Swapping residues in an antibody against a Winogradskyella DUF1311 protein

The target was a DUF1311 domain-containing protein from Winogradskyella.

Target sequence: MRFRIFYKLLFGSMLFGFSQNTKDVGFIKEQTYLKYSEKVDCNNTSGSNFETRICLNIKLRRVDSIMLSKFDKFVNTVNNDSLKSIFLDYQKNWEAERKSISLLKSDGFKGHVEAIIYMSSMVELTKLRLKAIANILDEED

Starting antibody Fv, numbered sequentially along each chain: VH: EVQLQQSGAELVKPGASVKLSCTASGFDFEFLSMHWVKQRPEKGLEWIGRIYVLSGKAKYDPKFQDKATITADTSSNTAYLQLSSLTSEDTAVYYCAGEPGYALDYWGQGTTLTVSS VL: DIQMTQSPASLSASVGETVTITCRASGNANKFVAWYQQKQGKSPQLLVYNANKLGDGVPSRFSGSGSGTQYSLKINSLQPEDFGSYYCQHNDLLPSTFGGGTKLEIK

Here is the predicted structure of the unmutated complex.
């Protein structure tokens, strides 16, 4: 698959002072989100790539947690155990799909740009899933 | 850190309409379900309805379905409760509450609505 | 819709006592039950969610329990600041409902 050739960002990252800020890039793709020791006010950032990644990580943690809570509410109204198991498997498979799509989108990029593309994709896909689950919750009688 | 700020007290005449507001800060508004709760003197809490901000879809208790309209504006992080055809039975304190996951973790300070001729 | 029948409607107890407030759901609530405290003139505050999980900053003398149709809030070793009104709530897919409330008066 050659998606990495077609997804280059036009933005260059400034490398000055960023070496320590890229150590976590390898771990982002192994976990849904990371813990950062740095405290960033996401309502008042400098706009740096490092702060952008931290704020994307916080947003991903929030939206993932909320999506899971809405899914939990939905699945616990399903009265058929076989059907409940199918919904649980579907959700697990969707989580794997979210990761795969985000890996594909970020392929061919490096450092901060790679992390930003990956986490932005994770956030947006999770928002779409949350909206889909919320629509089911609002329509089900 | 999360705050729900409600609009000020209202004094209105029977038959009018009113629109109450609730502005959120300190949380991603689009991820909340925003609830409205009525409390009359000597009465408990009554659930009016909720809006799931991300979908824009509202759900109501049947007894409020013809009385209340709940909307949200993500550009201003504000939820609204519109009450129509006001009567003395609508005199109450109205709370907004925010649901991030399972329950109403965040509450506004309440808005007193008085319907008087 | 699931209705919540809360009892007792009022309760009088001394500081240091342990009290229990109950809610009966008209159908299986699947542990999507929360408890709120409302002090006179104030907004409600979350105490318990998902039947038995404490909200942030809630003292450990509060605890919730229950499943199916039967749910309880327990307050161990009552403090003067615990008097006020208490409400259970069922909050899932269906229109949400509150119990009728319990007014806790401390002697």
């Amino acid at each position: 698959m050659r998606f990495r050739i077609f997804y280059k960002l036009l933005f260059g990252s400034m490398l000055f002072g960023f070496s320590q800020n890229t150590k976590d890039v390898g771990f982002i793709k192994e976990q849904t989100y990371l813990k950062y020791s740095e405290k960033v006010d996401c309502n008042n950032t400098s706009g740096s790539n490092f702060e952008t990644r931290i704020c994307l990580n916080i947003k991903l943690r929030r939206v993932d947690s909320i999506m899971l809570s809405k899914f939990d509410k939905f699945v616990n109204t399903v009265n058929n155990d076989s059907l409940k198991s199918i919904f649980l498997d579907y959700q697990k498979n969707w989580e794997a799909e979210r990761k795969s799509i985000s890996l594909l989108k970020s392929d061919g990029f490096k450092g901060h740009v790679e992390a930003i593309i990956y986490m932005s994709s994770m956030v947006e896909l999770t928002k779409l899933r949350l909206k889909a689950i919320a629509n089911i919750l609002d329509e089900e009688d | 850190e999360v705050q729900l700020q409600q609009s000020g007290a209202e004094l209105v005449k029977p038959g009018a309409s009113v629109k109450l507001s609730c502005t959120a800060s300190g949380f991603d508004f689009e991820f909340l379900s925003m609830h409205w709760v009525k409390q009359r003197p000597e009465k408990g809490l009554e659930w009016i309805g909720r809006i799931y901000v991300l979908s824009g879809k509202a759900k109501y208790d049947p007894k409020f379905q013809d009385k209340a309209t709940i909307t949200a504006d993500t550009s201003s992080n504000t939820a609204y409760l519109q009450l129509s055809s006001l009567t003395s039975e609508d005199t109450a304190v109205y709370y907004c509450a925010g649901e991030p996951g399972y329950a109403l973790d965040y509450w506004g300070q309440g808005t007193t609505l008085t319907v008087s001729s | 819709d699931i209705q919540m029948t809360q009892s007792p409607a009022s309760l009088s107890a001394s500081v240091g006592e342990t009290v229990t407030i109950t809610c009966r759901a008209s159908g299986n609530a699947n542990k999507f039950v929360a408890w709120y405290q409302q002090k006179q003139g104030k907004s409600p505050q979350l105490l318990v969610y998902n039947a038995n999980k404490l909200g942030d900053g809630v003292p450990s003398r509060f605890s919730g329990s229950g499943s199916g149709t039967q749910y309880s809030l327990k307050i161990n070793s009552l403090q003067p600041e615990d008097f006020g009104s208490y409400y259970c709530q069922h909050n899932d897919l269906l229109p949400s409902t509150f119990g009728g409330g319990t007014k806790l008066e401390i002697k």

Every structure, gain and loss described here was computed, not measured.

1. Let's talk about heavy-chain p.Phe31Ala/p.Ser55Glu/p.Lys57Ile. It was predicted to hurt binding greatly, and the variant could not be placed reliably. Phe31 had nestled among target Lys59, Val63, Ile66 and Lys127, Ser55 had hydrogen-bonded to target Asp138, and Lys57 had paired with target Glu139. Losing a ring and adding negative charge near target acids may both have mattered.

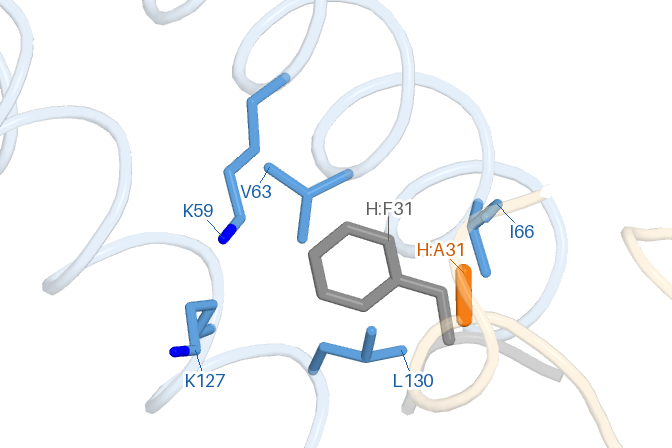
Heavy-chain p.Phe31Ala, overlaid on the earlier pose, by target Val63, Ile66 and Lys127 (old side chain gray, new orange, target blue). Each close-up shows one of several predicted models, with close polar atoms joined by dashes; the text follows the consensus of the predictions, so the two can differ.

2. Change: heavy-chain p.Phe27Asn. Predicted hold on the target: looser. In CDR-H1, Phe27 had rested against target Arg62 and Ile66, whereas asparagine hydrogen-bonded to target Asn43. That bond apparently could not replace a broad nonpolar surface, so the starting design stayed.

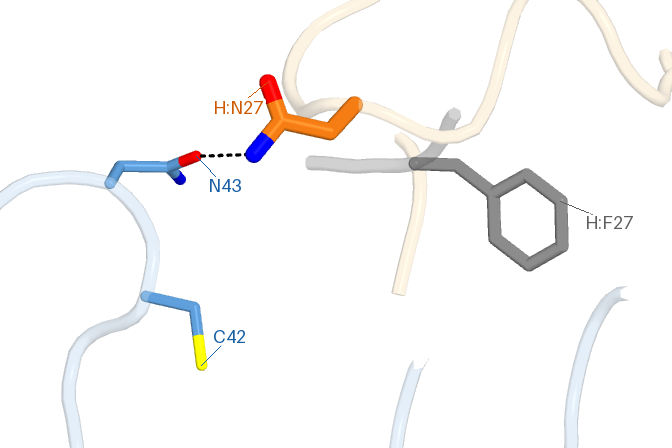
Heavy-chain p.Phe27Asn by target Cys42 and Asn43, with the old binder overlaid on the new pose.

3. In the heavy-chain p.Tyr52Asp and light-chain p.Phe32Asp variant, the modelled interaction was severely weakened. Tyr52 had covered target Lys70, Leu130 and Ala134, and Phe32 had met target Lys73 and Asn76. No dependable pose emerged, perhaps because small, water-loving aspartates cover such surfaces poorly.

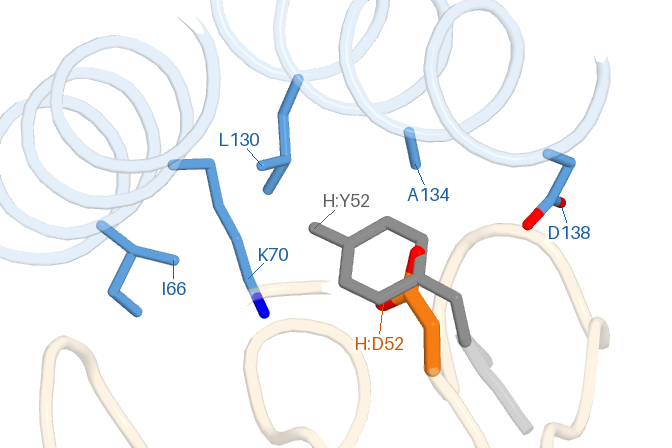
Heavy-chain p.Tyr52Asp near target Lys70, Leu130 and Ala134.

4. Predicted affinity after heavy-chain p.Gly26Glu: reduced. Glycine had only grazed target Arg62, and glutamate formed a salt bridge with it, while neighbouring Phe27 shifted from target Ile66 to target Lys59. These contacts do not clearly explain the decline, but an extra salt bridge evidently guaranteed no gain.

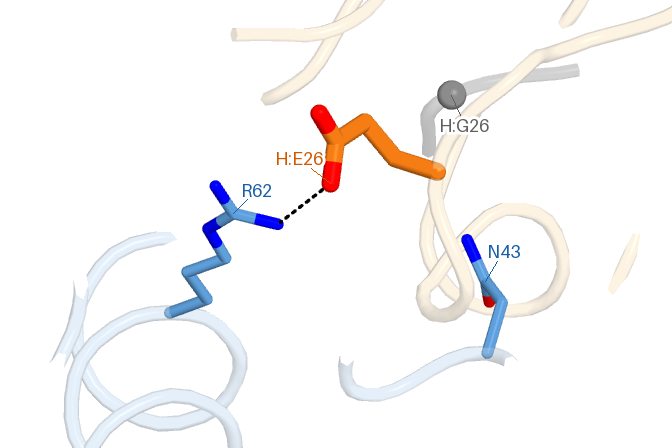
Heavy-chain p.Gly26Glu with target Asn43 and Arg62.

5. Binding was modelled for heavy-chain p.Phe27Trp/p.Pro100Val with light-chain p.Asn91Gln, which hurt it. Phe27 had touched target Arg62 and Ile66, Pro100 had brushed target Ile66 and Ser69, and Asn91 had skimmed target Lys73. Added bulk or a loosened CDR-H3 might be responsible, but the pose was too uncertain to tell.

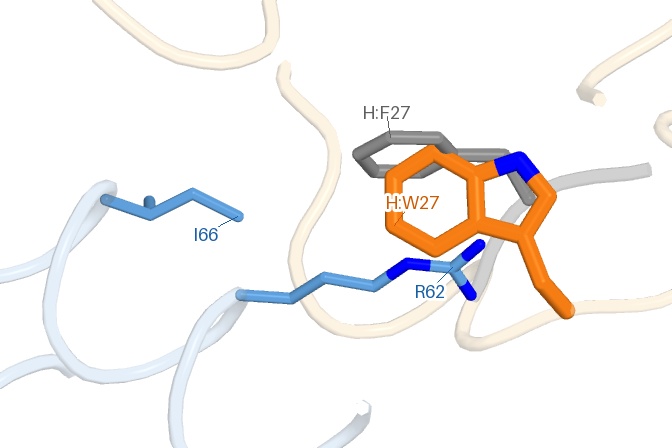
Heavy-chain p.Phe27Trp beside target Arg62 and Ile66.

6. Let's talk about heavy-chain p.Asp28Ser/p.Phe31Tyr/p.Arg50Lys. It was expected to hurt binding badly, and gave no trustworthy pose. Asp28 and Arg50 had formed salt bridges with target Arg62 and Asp138, respectively. Serine lacks the charge, lysine has less reach than arginine, and tyrosine brings a hydroxyl toward the nonpolar patch at target Val63. Any could have contributed.

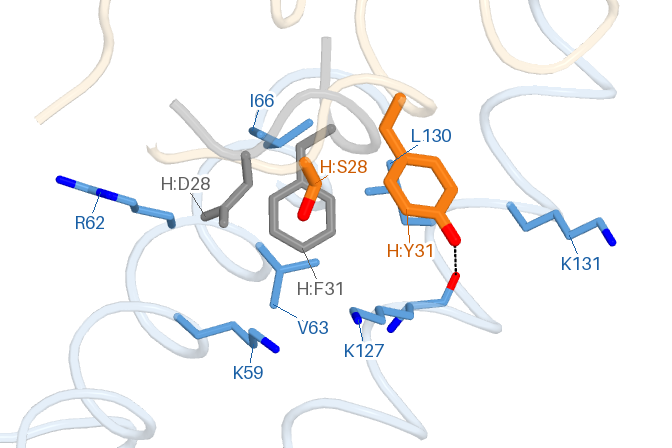
Heavy-chain p.Phe31Tyr/p.Asp28Ser among target Lys59, Arg62, Val63 and Ile66.

7. Change: heavy-chain p.Glu30Gln/p.Lys59Asn. Predicted hold on the target: much looser. Glu30 had bridged target Lys59 and Lys127, while heavy-chain Lys59 had lain against target Asp138. The new arrangement was unresolved, but both swaps removed a charge that complemented the target, a plausible cost.

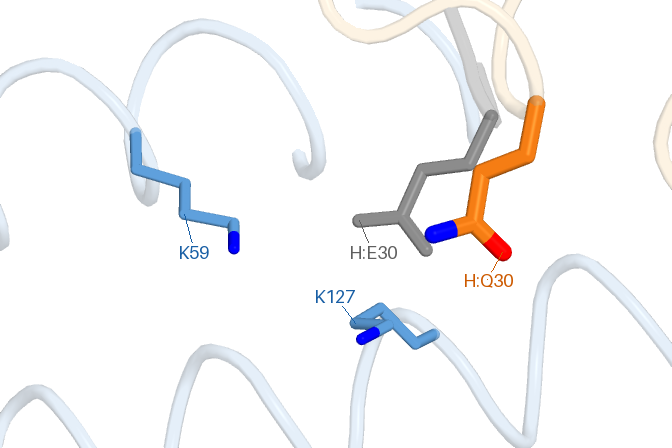
Heavy-chain p.Glu30Gln near target Lys59 and Lys127.

8. In the variant with heavy-chain p.Glu30Tyr/p.Phe31Gln and light-chain p.Asn91Trp, the computed interaction was greatly weakened, with no credible placement. CDR-H1 gave up both the acid facing target Lys59 and Lys127 and the ring facing target Val63 and Ile66. Tryptophan may also have crowded target Lys73.

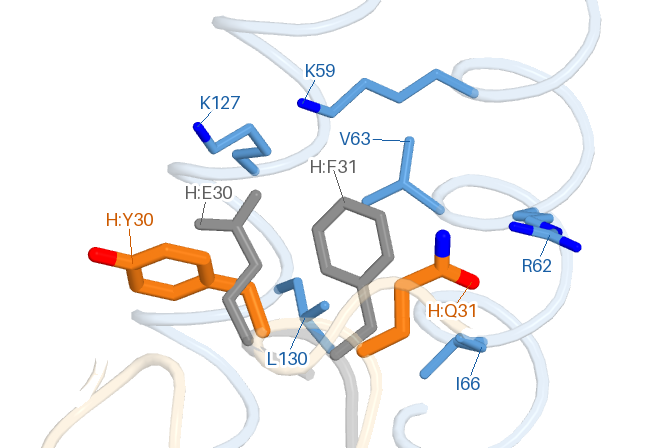
Heavy-chain p.Phe31Gln/p.Glu30Tyr, overlaid on the earlier pose, near target Lys59, Val63, Ile66 and Lys127.

9. Predicted affinity after heavy-chain p.Asp28Arg with light-chain p.Asn30Ser: sharply reduced. Asn30 had made only glancing contact with target Asn76, whereas Asp28 had paired with target Arg62. Repulsion between arginines is the likelier cause, though no firm pose supported this. The starting design remained the best design so far.

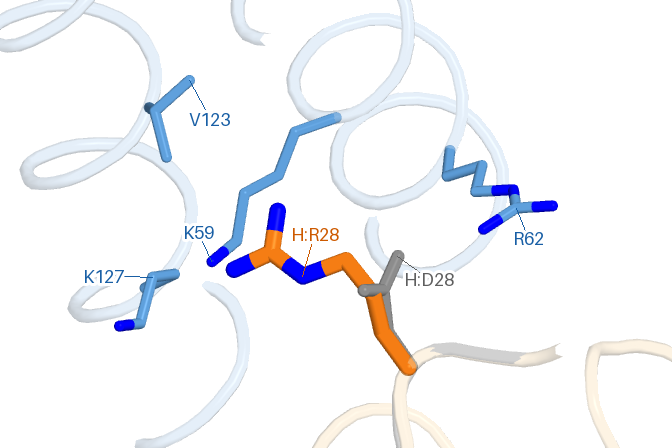
Heavy-chain p.Asp28Arg, overlaid on the earlier pose, near target Lys59, Arg62 and Lys127.

10. Binding was modelled for light-chain p.Leu93Val, which helped it. In CDR-L3, leucine had touched target Thr77 and Leu137, but the shorter valine kept no lasting contact. Light-chain Phe32 reached target Asp72 and the light-chain Asn91 backbone hydrogen-bonded to target Lys73, while heavy-chain Ser55 lost its bond to target Asp138. The benefit may have come from this resettling. Val93 was carried forward.

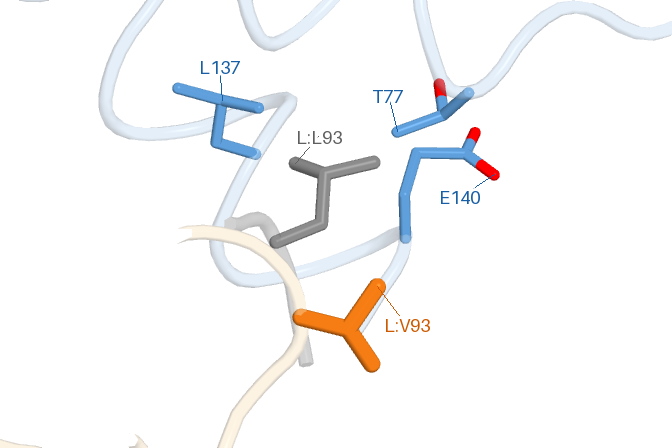
Light-chain p.Leu93Val with target Thr77, Leu137 and Glu140.

11. Let's talk about heavy-chain p.Phe31Tyr/p.Tyr52Lys. It was predicted to hurt binding heavily against the best design so far, leaving the pose undetermined. Phe31 had occupied the patch around target Val63 and Ile66, and Tyr52 had lain over target Ala134 and Asp138. A lysine might have paired with that acid, but the two original rings apparently suited these surfaces better.

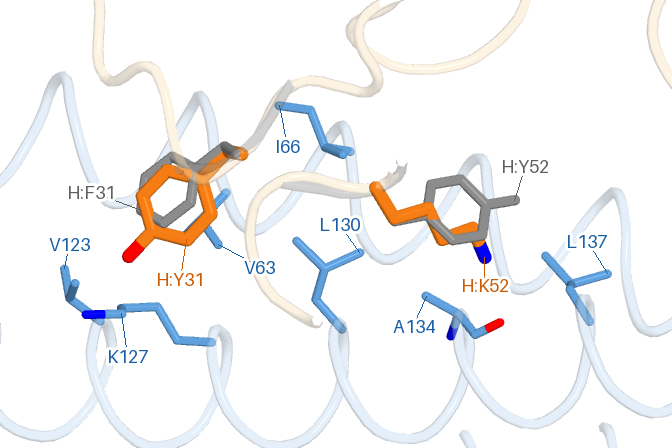
Heavy-chain p.Phe31Tyr/p.Tyr52Lys, overlaid on the earlier pose, near target Val63, Ile66, Leu130 and Ala134.

12. Change: heavy-chain p.Gly26Leu/p.Ser55Ala. Predicted hold on the target: tighter. Leu26 found no stable partner where glycine had grazed target Arg62. In CDR-H2, position 55 went from brushing target Lys131 and Asn135 to brushing Ala134, Asn135 and Asp138. Heavy-chain Phe27 traded target Ile66 for Ile58 and Lys59. These mixed shifts did not reveal which swap helped, and both were kept.

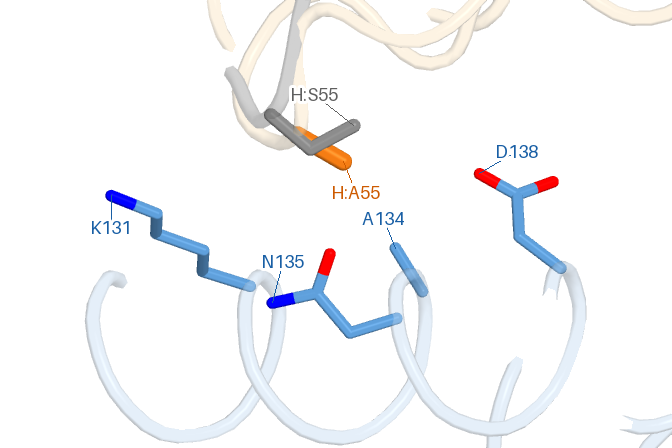
Heavy-chain p.Ser55Ala near target Lys131, Ala134, Asn135 and Asp138.

13. In the heavy-chain p.Glu99Leu/p.Tyr102Leu variant, the modelled interaction was drastically weakened, and no convincing complex formed. In CDR-H3, Glu99 had formed salt bridges with target Lys70 and Lys73. Tyr102 had leaned on target Ser69, Asp72 and Lys73 and hydrogen-bonded to Asp72. Leucine side chains offer neither charge nor hydrogen bonds, probably a poor match for this polar stretch.

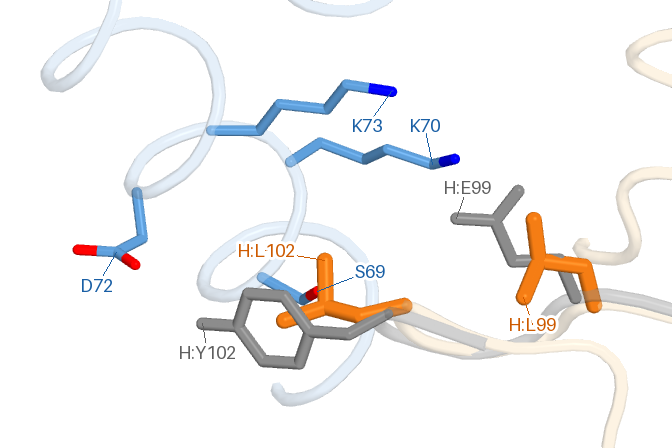
Heavy-chain p.Tyr102Leu/p.Glu99Leu facing target Ser69, Lys70, Asp72 and Lys73.

14. Predicted affinity after heavy-chain p.Phe27Asn, now on the best design so far: reduced. The ring had sat against target Ile58 and Lys59, whereas asparagine merely skimmed target Cys42 and Asn43. Light-chain Leu94 also left target Asp141. Together with design 2, this suggested that position 27 benefits from nonpolar bulk in either setting.

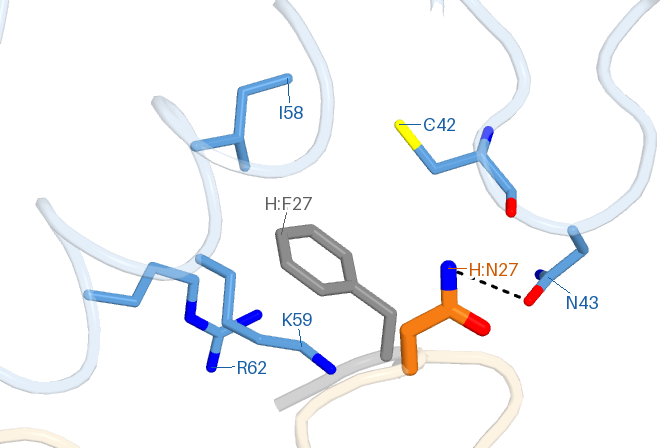
Heavy-chain p.Phe27Asn among target Cys42, Asn43, Ile58, Lys59 and Arg62.

15. Binding was modelled for heavy-chain p.Phe31Leu/p.Glu99Trp/p.Pro100Trp, which hurt it greatly. Leu31 kept target Val63 and Lys127 but lost Lys59, Ile66 and Leu130. Trp99 only grazed target Lys73, forfeiting the salt bridges to Lys70 and Lys73. Trp100 added target Arg62 to proline's contact with Ile66, seemingly too little to compensate.

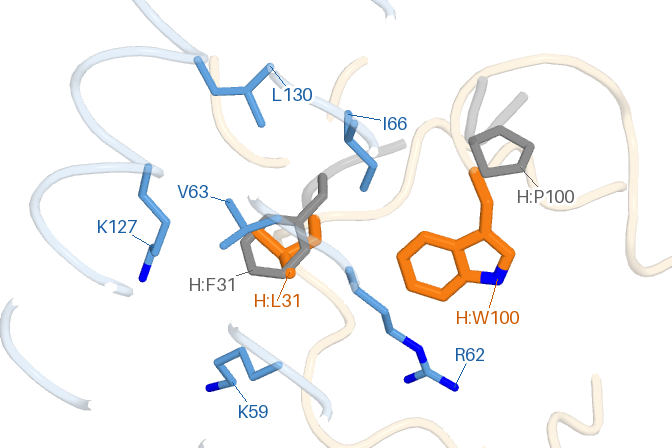
Heavy-chain p.Phe31Leu/p.Pro100Trp near target Arg62, Val63, Ile66 and Lys127.

16. Let's talk about heavy-chain p.Leu26Gly with light-chain p.Asp92Asn/p.Val93Leu. It was predicted to help binding. None of the outgoing residues had held a lasting contact. The restored Gly26 hydrogen-bonded through its backbone to target Arg62, the restored Leu93 brushed target Thr77, and Asn92 stayed unengaged. Heavy-chain Phe27 returned to target Ile66, and the heavy-chain Gly101 backbone bonded to target Ser69. Better loop seating may explain the gain, though no swap was isolated. All three were kept.

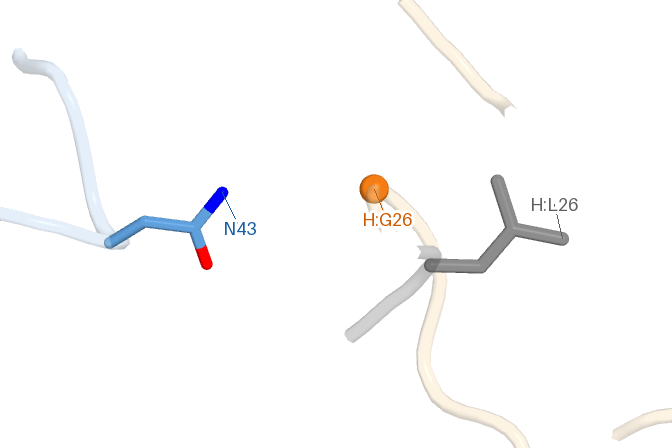
Heavy-chain p.Leu26Gly with target Asn43.

17. Change: heavy-chain p.Arg50Tyr/p.Ala55Ser. Predicted hold on the target: far looser. Ser55 regained a hydrogen bond to target Asp138, but Tyr50 lost arginine's salt bridge to that acid and found no replacement. Heavy-chain Asp28 also lost its bridge to target Arg62. Since earlier designs had accommodated Ser55, losing Arg50 was the likelier cause. Neither swap was kept.

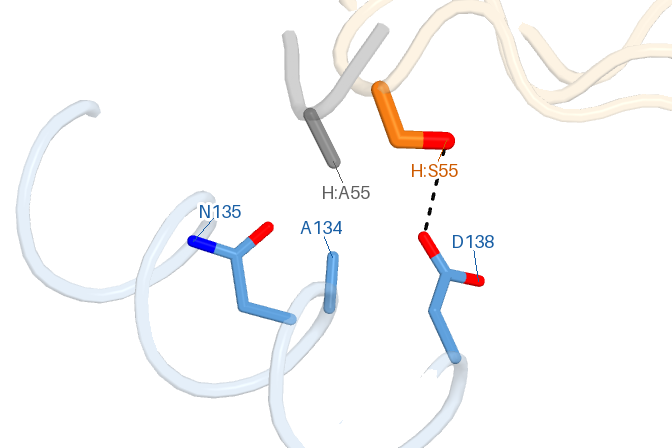
Heavy-chain p.Ala55Ser beside target Ala134, Asn135 and Asp138.

Design 16 was the best overall, with a confidently modelled interface and far stronger predicted binding than the start. After its reversions, it differed only by heavy-chain p.Ser55Ala and light-chain p.Asp92Asn, neither tested alone.

Final sequence: VH: EVQLQQSGAELVKPGASVKLSCTASGFDFEFLSMHWVKQRPEKGLEWIGRIYVLAGKAKYDPKFQDKATITADTSSNTAYLQLSSLTSEDTAVYYCAGEPGYALDYWGQGTTLTVSS VL: DIQMTQSPASLSASVGETVTITCRASGNANKFVAWYQQKQGKSPQLLVYNANKLGDGVPSRFSGSGSGTQYSLKINSLQPEDFGSYYCQHNNLLPSTFGGGTKLEIK

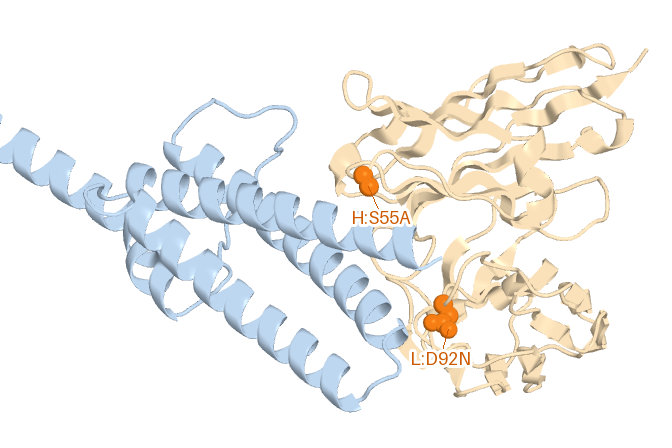
The final complex, with the target pale blue, the binder pale orange and side chains differing from the start as orange spheres.

The predictions favor aromatic rings against this target's helices: heavy-chain Phe27 and Phe31 around target Ile66, heavy-chain Tyr52 over target Ala134, heavy-chain Tyr102 bonded to target Asp72, and light-chain Phe32 against target Lys73 and Asn76. They also favor matched charges. Heavy-chain Asp28, Glu30 and Glu99 met target Lys59, Arg62, Lys127, Lys70 and Lys73, while heavy-chain Arg50 and Lys59 met target Asp138 and Asp141.

Predicted gains came at the margins, with small heavy-chain Ala55 and neutral light-chain Asn92 surviving. The predictions argue against shrinking the rings or making them polar, neutralizing or reversing the paired charges, and adding glutamate at heavy-chain position 26. Only the Phe27 and Gly26 warnings rested on single swaps, and the rest were inferred from combinations.